Point mutations in a nanobody against a HicB family antitoxin

The target is a bacterial HicB family antitoxin from a type II toxin-antitoxin system: MSDYVVVFERAEDGGWGAYLPDLPGVVALGTSQDEVSDRIREAVDAYAKEMTEIGQPLPKPIATTGTIQAA

The starting nanobody, numbered sequentially rather than by an antibody scheme: QVQLVESGGGLVQAGGSLRLACIASGRTSSIKATAWFRQAPGKEREFVAAIVSLGGRTYYGESVKGRFTISRDNAKNTVYLQMNRLKPEDTAVYFCAALSTSSPNVLSRRSYDFWGQGTQVTVSS

Structure prediction before any mutation:
Amino acid sequence: MSDYVVVFERAEDGGWGAYLPDLPGVVALGTSQDEVSDRIREAVDAYAKEMTEIGQPLPKPIATTGTIQAA
Amino acid sequence: QVQLVESGGGLVQAGGSLRLACIASGRTSSIKATAWFRQAPGKEREFVAAIVSLGGRTYYGESVKGRFTISRDNAKNTVYLQMNRLKPEDTAVYFCAALSTSSPNVLSRRSYDFWGQGTQVTVSS
């Protein structure tokens, strides 16, 4: 089981997006963070199925999260 | 329904630059990402670059990273590909593509629903 970091971001038009540092190109778009959370899971599942079909392993997750307060 | 028209291709010497444009028309508000792919004779279509509509995130193929820049002008419904330090290996037909699904893999050509007819880029030595 691999846990990938997901980054959620607010879009210019008030919508939401998500991406994964360790799965380049896998994204999700939606109108709320909850909707995007569901959609990014769908995108990862679809990516995993595609990788299985072509016989490629999933990338190992190497990203972690942290916070830094700016002065 | 989305239609894409490419322009800006041509003949250029190695080391030179070209700027491609992809103009979208139709239901352009449904576009979630726009990408460039290229196809050299006898080869499969290769991912070049993509820009996601939300947040403006960009992605590049390894062979073009640092040399090509994708950008978007929302007012003109146009996506540009600035190609610098061109090499003979960049010779190909360049296709603009757009996708409207909300959870795609923007690197995969199978995610793209709409395609332009392509523009030829030829880089001479």
């Amino acid at each position: 089981m691999s846990d990938y970091v997901v980054v959620f971001e607010r879009a210019e038009d008030g919508g939401w997006g998500a991406y994964l540092p360790d799965l380049p190109g896998v994204v999700a778009l939606g109108t709320s963070q909850d909707e995007v959370s569901d959609r990014i899971r769908e995108a990862v599942d679809a990516y995993a199925k595609e990788m299985t079909e072509i016989g490629q392993p999933l990338p190992k997750p190497i990203a972690t999260t942290g916070t830094i307060q700016a002065a | 329904q989305v239609q894409l028209v490419e322009s800006g291709g041509g003949l250029v010497q190695a080391g030179g630059s070209l700027r491609l444009a992809c103009i979208a028309s139709g239901r352009t508000s449904s576009i979630k990402a726009t990408a460039w792919f290229r196809q050299a004779p006898g080869k499969e279509r290769e991912f070049v670059a993509a820009i996601v509509s939300l947040g403006g995130r960009t992605y590049y193929g390894e062979s073009v990273k640092g040399r090509f820049t994708i950008s978007r002008d929302n007012a003109k419904n146009t996506v540009y590909l600035q190609m610098n330090r061109l090499k003979p290996e960049d010779t190909a037909v360049y296709f603009c593509a757009a996708l409207s699904t909300s959870s795609p893999n923007v690197l995969s050509r199978r995610s793209y629903d709409f395609w332009g007819q392509g523009t030829q880029v030829t880089v001479s030595s």

All structures and binding outcomes here are predictions, with no experiment behind them.

The first mutant is S103→R, in the nanobody's CDR3, where the serine rests against the target's helix residues R39 and A43. By the model, it is less likely to bind than the starting design, our baseline. No reliable placement comes out for it. Arginine is long and positive, so crowding and repulsion from the target's R39 are both plausible causes.

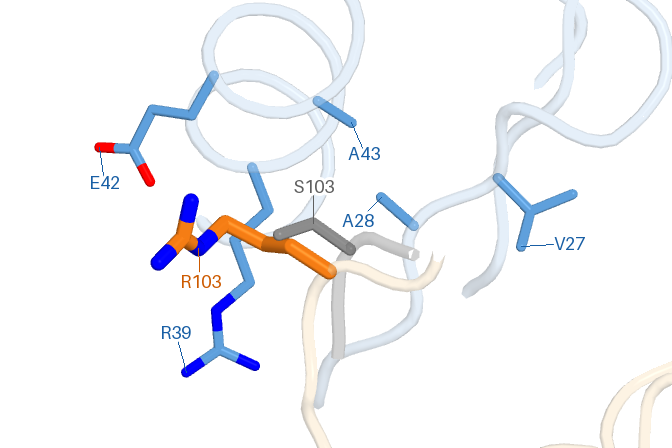
S103→R, with the old side chain in gray, the new one in orange, and target residues V27, A28, R39, E42 and A43 in blue. Only one of the repeated predictions is pictured each time, with dashes for its possible hydrogen bonds; the text counts only contacts that most of the models share.

Y59→T changes a CDR2 tyrosine that lies against P24 and G25 in a target loop. The model rates this mutant much less likely to bind and cannot settle on an arrangement for the complex. Proline and glycine offer a good surface for an aromatic ring to cover, and threonine is probably too short to do the same.

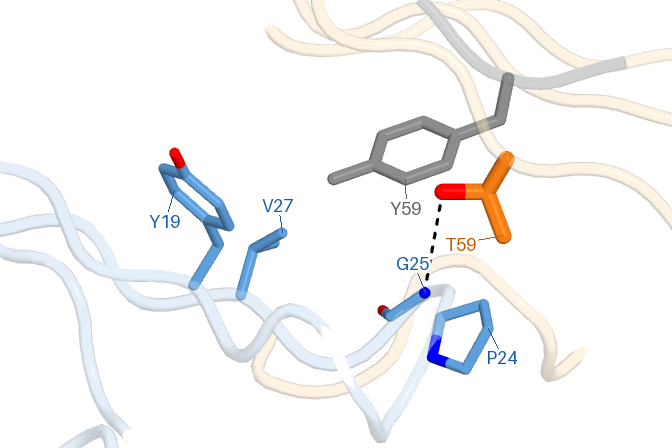
Y59→T with target residues Y19, P24, G25 and V27.

L107 in CDR3 touches the same target pair, P24 and G25, and here the mutation is L107→P. Binding becomes far less likely by the model, and the docking is uncertain. Proline restricts the backbone and removes its NH, which may distort this stretch of CDR3.

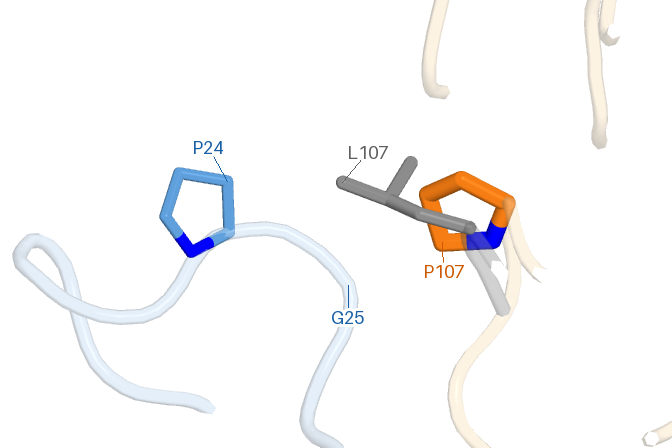
L107→P beside the target's P24 and G25.

S103→W puts a tryptophan in place of the serine next to the target's R39 and A43. This one is less likely to bind than the baseline, by the model. There is no dependable structure to inspect, but since a neutral ring fails as arginine does, bulk looks a better common explanation than charge.

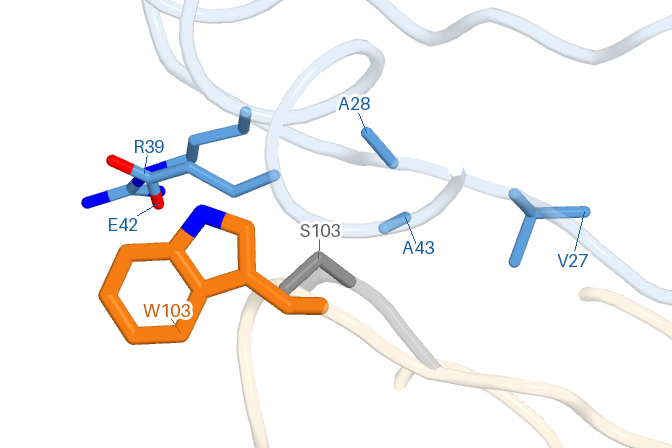
S103→W with target residues V27, A28, R39, E42 and A43.

V106→A trims a CDR3 valine that contacts the target's G25 and shares a backbone hydrogen bond with it. The predicted chance of binding falls, and the model is unsure where the nanobody sits. Alanine can make the same backbone bond, so the two missing methyl groups probably matter, either for covering the target or for holding the loop's shape.

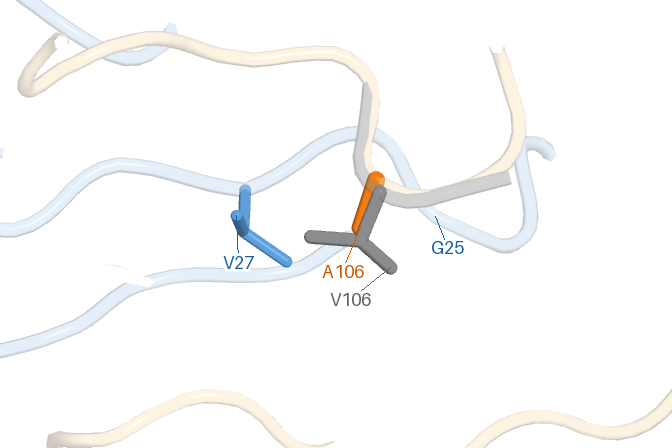
V106→A beside the target's G25 and V27.

In CDR2, R57→N replaces an arginine that lies along the target's Y19 and hydrogen-bonds to it. The mutant is much less likely to bind, by the model, with no trustworthy complex. Asparagine can form hydrogen bonds too, but it lacks the reach and the flat, charged tip that suit arginine to an aromatic neighbor.

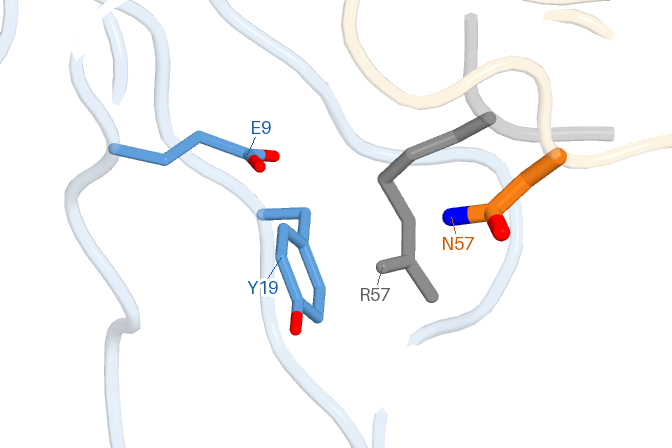
R57→N near the target's E9 and Y19.

Next is P104→Y. This CDR3 proline sits against the target's V27, and their backbones are hydrogen-bonded. The model finds binding less likely and gives no clear placement. My guess is that the proline holds the backbone ready for that bond, while tyrosine is both more flexible and harder to fit.

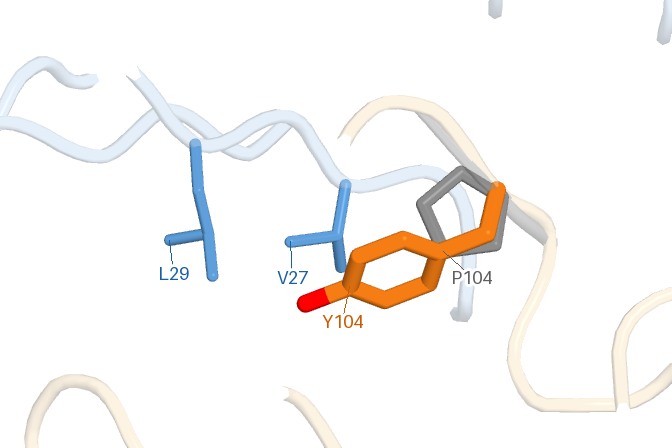
P104→Y with target residues V27 and L29.

V106→F enlarges the valine that touches the target's G25 and bonds to its backbone. By the model, the result is far less likely to bind, and its position on the target is unresolved. With both alanine and phenylalanine doing worse, this looks like a site where a compact, branched side chain fits closely.

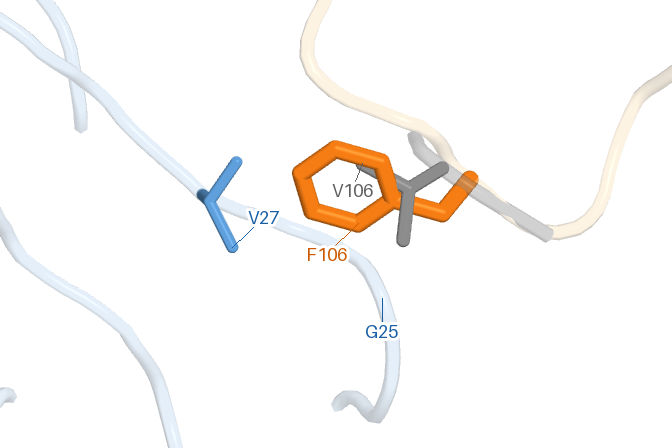
V106→F, laid onto the earlier design's pose, with the target's G25 and V27.

S102→E alters a CDR3 serine that touches the target's R39 and makes a backbone hydrogen bond with its strand residue L29. The model considers this mutant more likely to bind, so it becomes the baseline. Glutamate keeps both interactions and adds a salt bridge to R39, a natural pairing of opposite charges that probably explains the gain. In CDR2, L54 also picks up a contact with the target's G15.

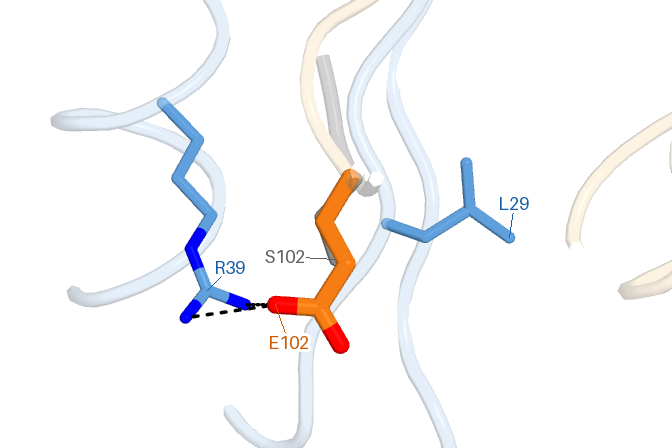
S102→E beside the target's L29 and R39.

On that background comes S103→Y, again at the serine facing the target's R39 and A43. Binding is much less likely, by the model, and no convincing complex emerges. Tyrosine retains a hydroxyl but carries it on a large ring, which fits the idea that there is little room against this helix.

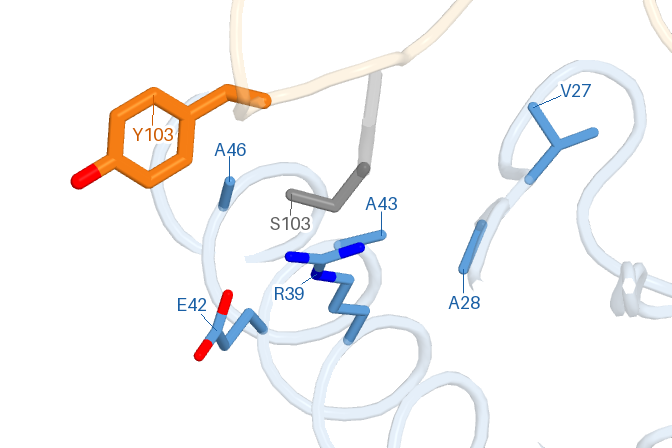
S103→Y, laid onto the earlier design's pose, with target residues V27, A28, R39, E42, A43 and A46.

L107→K swaps the leucine on the target's P24 and G25 for a lysine. It is more likely to bind, by the model, and is carried forward with E102. The lysine touches P24 and forms no new polar bond, so the contacts do not explain the improvement. Possibly its hydrocarbon stem is enough to cover the proline while its charge stays in water.

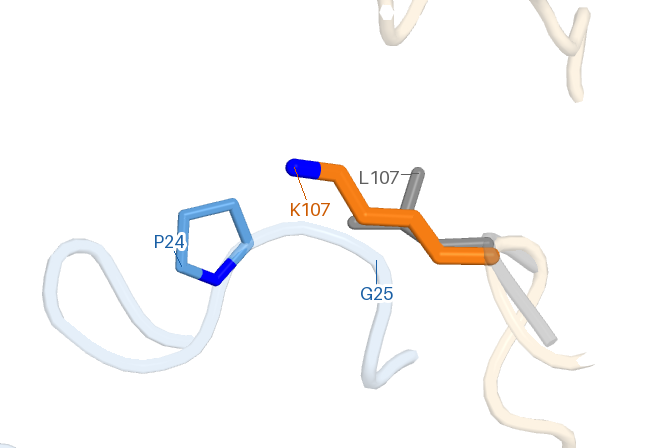
L107→K beside the target's P24 and G25.

S103→N is a smaller change to the serine that meets the target's R39 and A43. The model makes it far less likely to bind than the baseline. Asparagine touches the target's A28 and R39 and hydrogen-bonds to E42, but the A43 contact goes, as does a hydrogen bond from the nanobody's S108 to the target's E50. Even this modest enlargement may shift CDR3, and a new hydrogen bond need not pay for that.

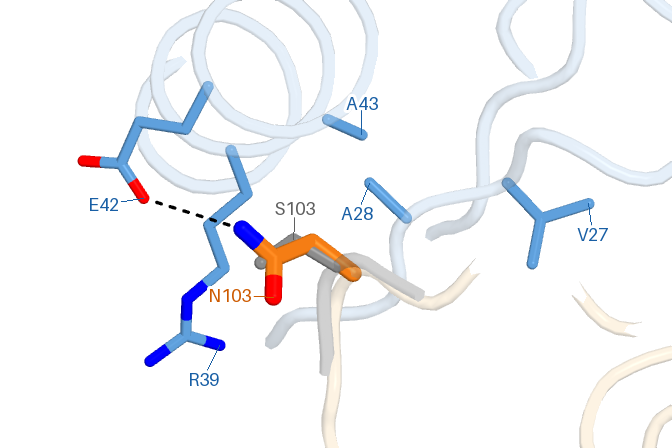
S103→N with target residues V27, A28, R39, E42 and A43.

In CDR1, K32→R changes a lysine that leans on the target's L29. The mutant comes out less likely to bind, by the model. Arginine keeps the charge and still touches L29, so the contacts give no clear reason. Its broader tip may simply sit less comfortably beside a leucine.

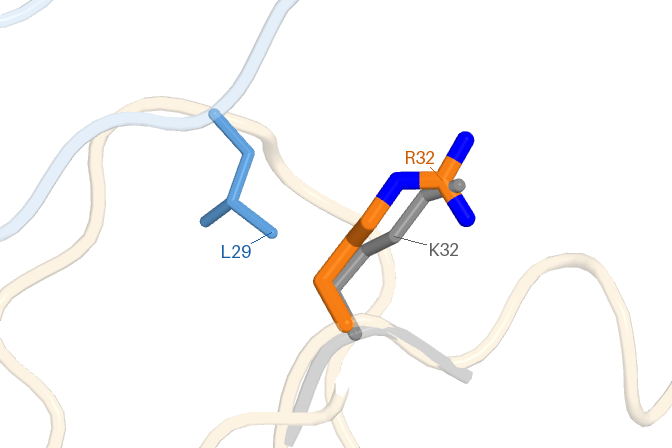
K32→R next to the target's L29.

R57→N is now tried on the baseline carrying E102 and K107, where the arginine lies against the target's Y19 and forms a salt bridge with E9. Once more the model finds binding much less likely and cannot place the nanobody reliably. A short, neutral side chain cannot supply that bridge, and the two earlier gains do not compensate.

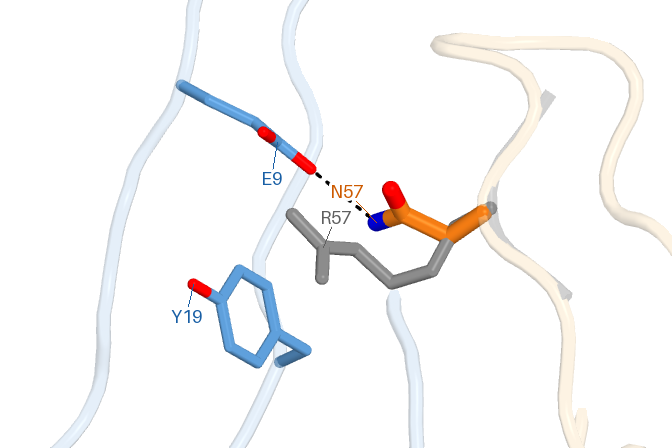
R57→N on the updated baseline, with the target's E9 and Y19.

G55→L adds a side chain at a CDR2 position with no consistent target contact. By the model, this mutant is more likely to bind, and it joins the baseline. The leucine reaches E9, A11, G17 and L29 on the target's strands. Its neighbor L54 gives up the target's A11, W16 and L29, touching D13 instead and making a backbone hydrogen bond with E12. The likely benefit is that L55 covers a largely nonpolar patch while L54 extends the interface to the adjoining loop.

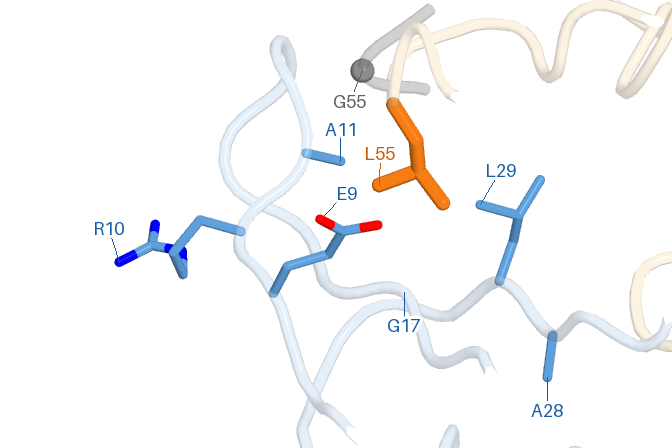
G55→L with target residues E9, R10, A11, G17, A28 and L29.

K107→I replaces the lysine, which in this baseline touches both P24 and G25 of the target. The model sees it as about equally likely to bind, so lysine stays. Isoleucine contacts only G25, and the salt bridge from the nanobody's E102 to the target's R39 drops out. The tie suggests that position 107 does not need a positive charge.

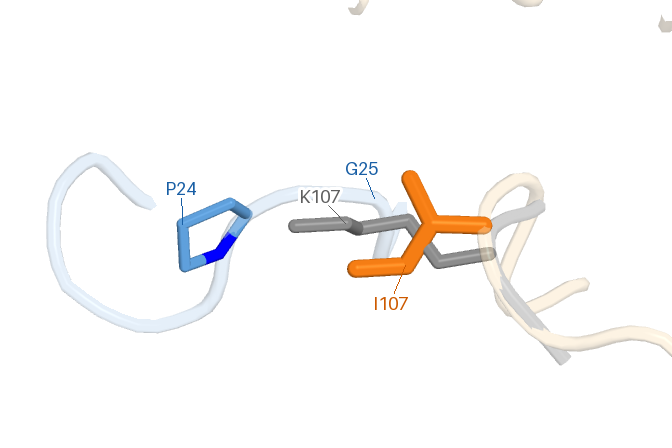
K107→I beside the target's P24 and G25.

R57→M puts a long, neutral side chain in place of the arginine that bridges to the target's E9 and lies on Y19. This mutant is far less likely to bind, by the model. Methionine still touches Y19 and also reaches the target's V27, but the salt bridge is gone. Taken with asparagine, this suggests the site needs a charged, hydrogen-bonding tip as well as length.

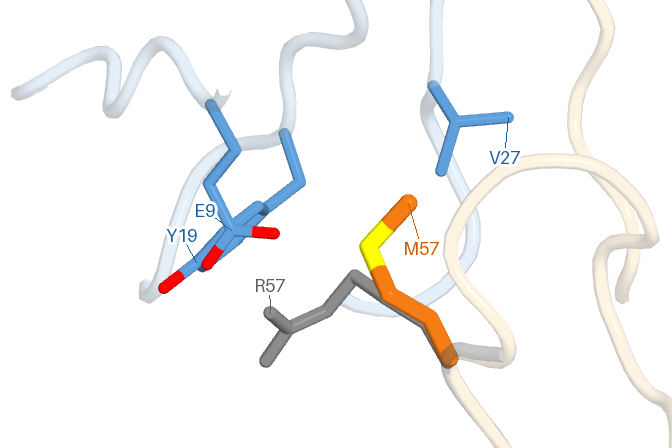
R57→M with target residues E9, Y19 and V27.

S100→D changes a CDR3 serine that has no lasting contact with the target. The model judges the mutant more likely to bind, and it is kept. Aspartate makes no steady contact either, and the nanobody's E102 loses its salt bridge to the target's R39, so the contacts do not account for the gain. An effect on the shape of CDR3 is possible, but that is speculation.

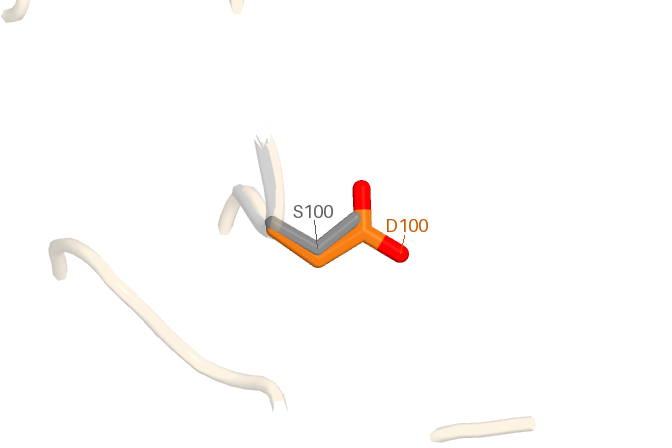
S100→D, with no target residue close enough to be drawn.

The best design overall carries G55→L, S100→D, S102→E and L107→K. By the model, it is far more likely to bind than the starting nanobody, and its interface is predicted with confidence. Its sequence is: QVQLVESGGGLVQAGGSLRLACIASGRTSSIKATAWFRQAPGKEREFVAAIVSLLGRTYYGESVKGRFTISRDNAKNTVYLQMNRLKPEDTAVYFCAALDTESPNVKSRRSYDFWGQGTQVTVSS

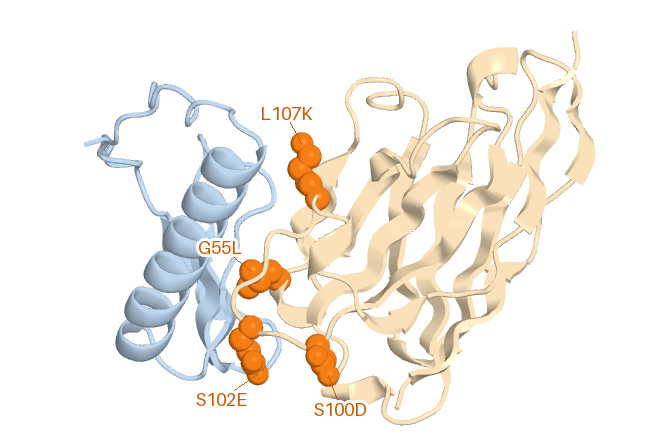
The whole final complex, with the target in pale blue, the nanobody in pale orange and the side chains that differ from the start as orange spheres.

The predictions favor a CDR3 that runs along the target's G25 to L29 stretch, with backbone hydrogen bonds from the nanobody's E102 to L29, P104 to V27 and V106 to G25. Proline is preferred at 104, valine at 106, and a small serine at 103, against the target's helix. Glutamate suits 102, beside the target's R39, though their salt bridge is absent from the final model. Position 107 takes lysine or isoleucine about equally well, and aspartate at 100 helps without touching the target.

In CDR2, the model favors leucine at 55 over the target's A11, G17 and L29, arginine at 57 for its E9 and Y19, and tyrosine at 59 across its P24, G25 and V27. In CDR1, lysine is preferred to arginine at 32. The changes predicted to hurt, and so the ones to avoid, are larger side chains at 103, tyrosine at 104, shrinking or enlarging V106, proline at 107, a neutral replacement for R57, and cutting back the ring of Y59.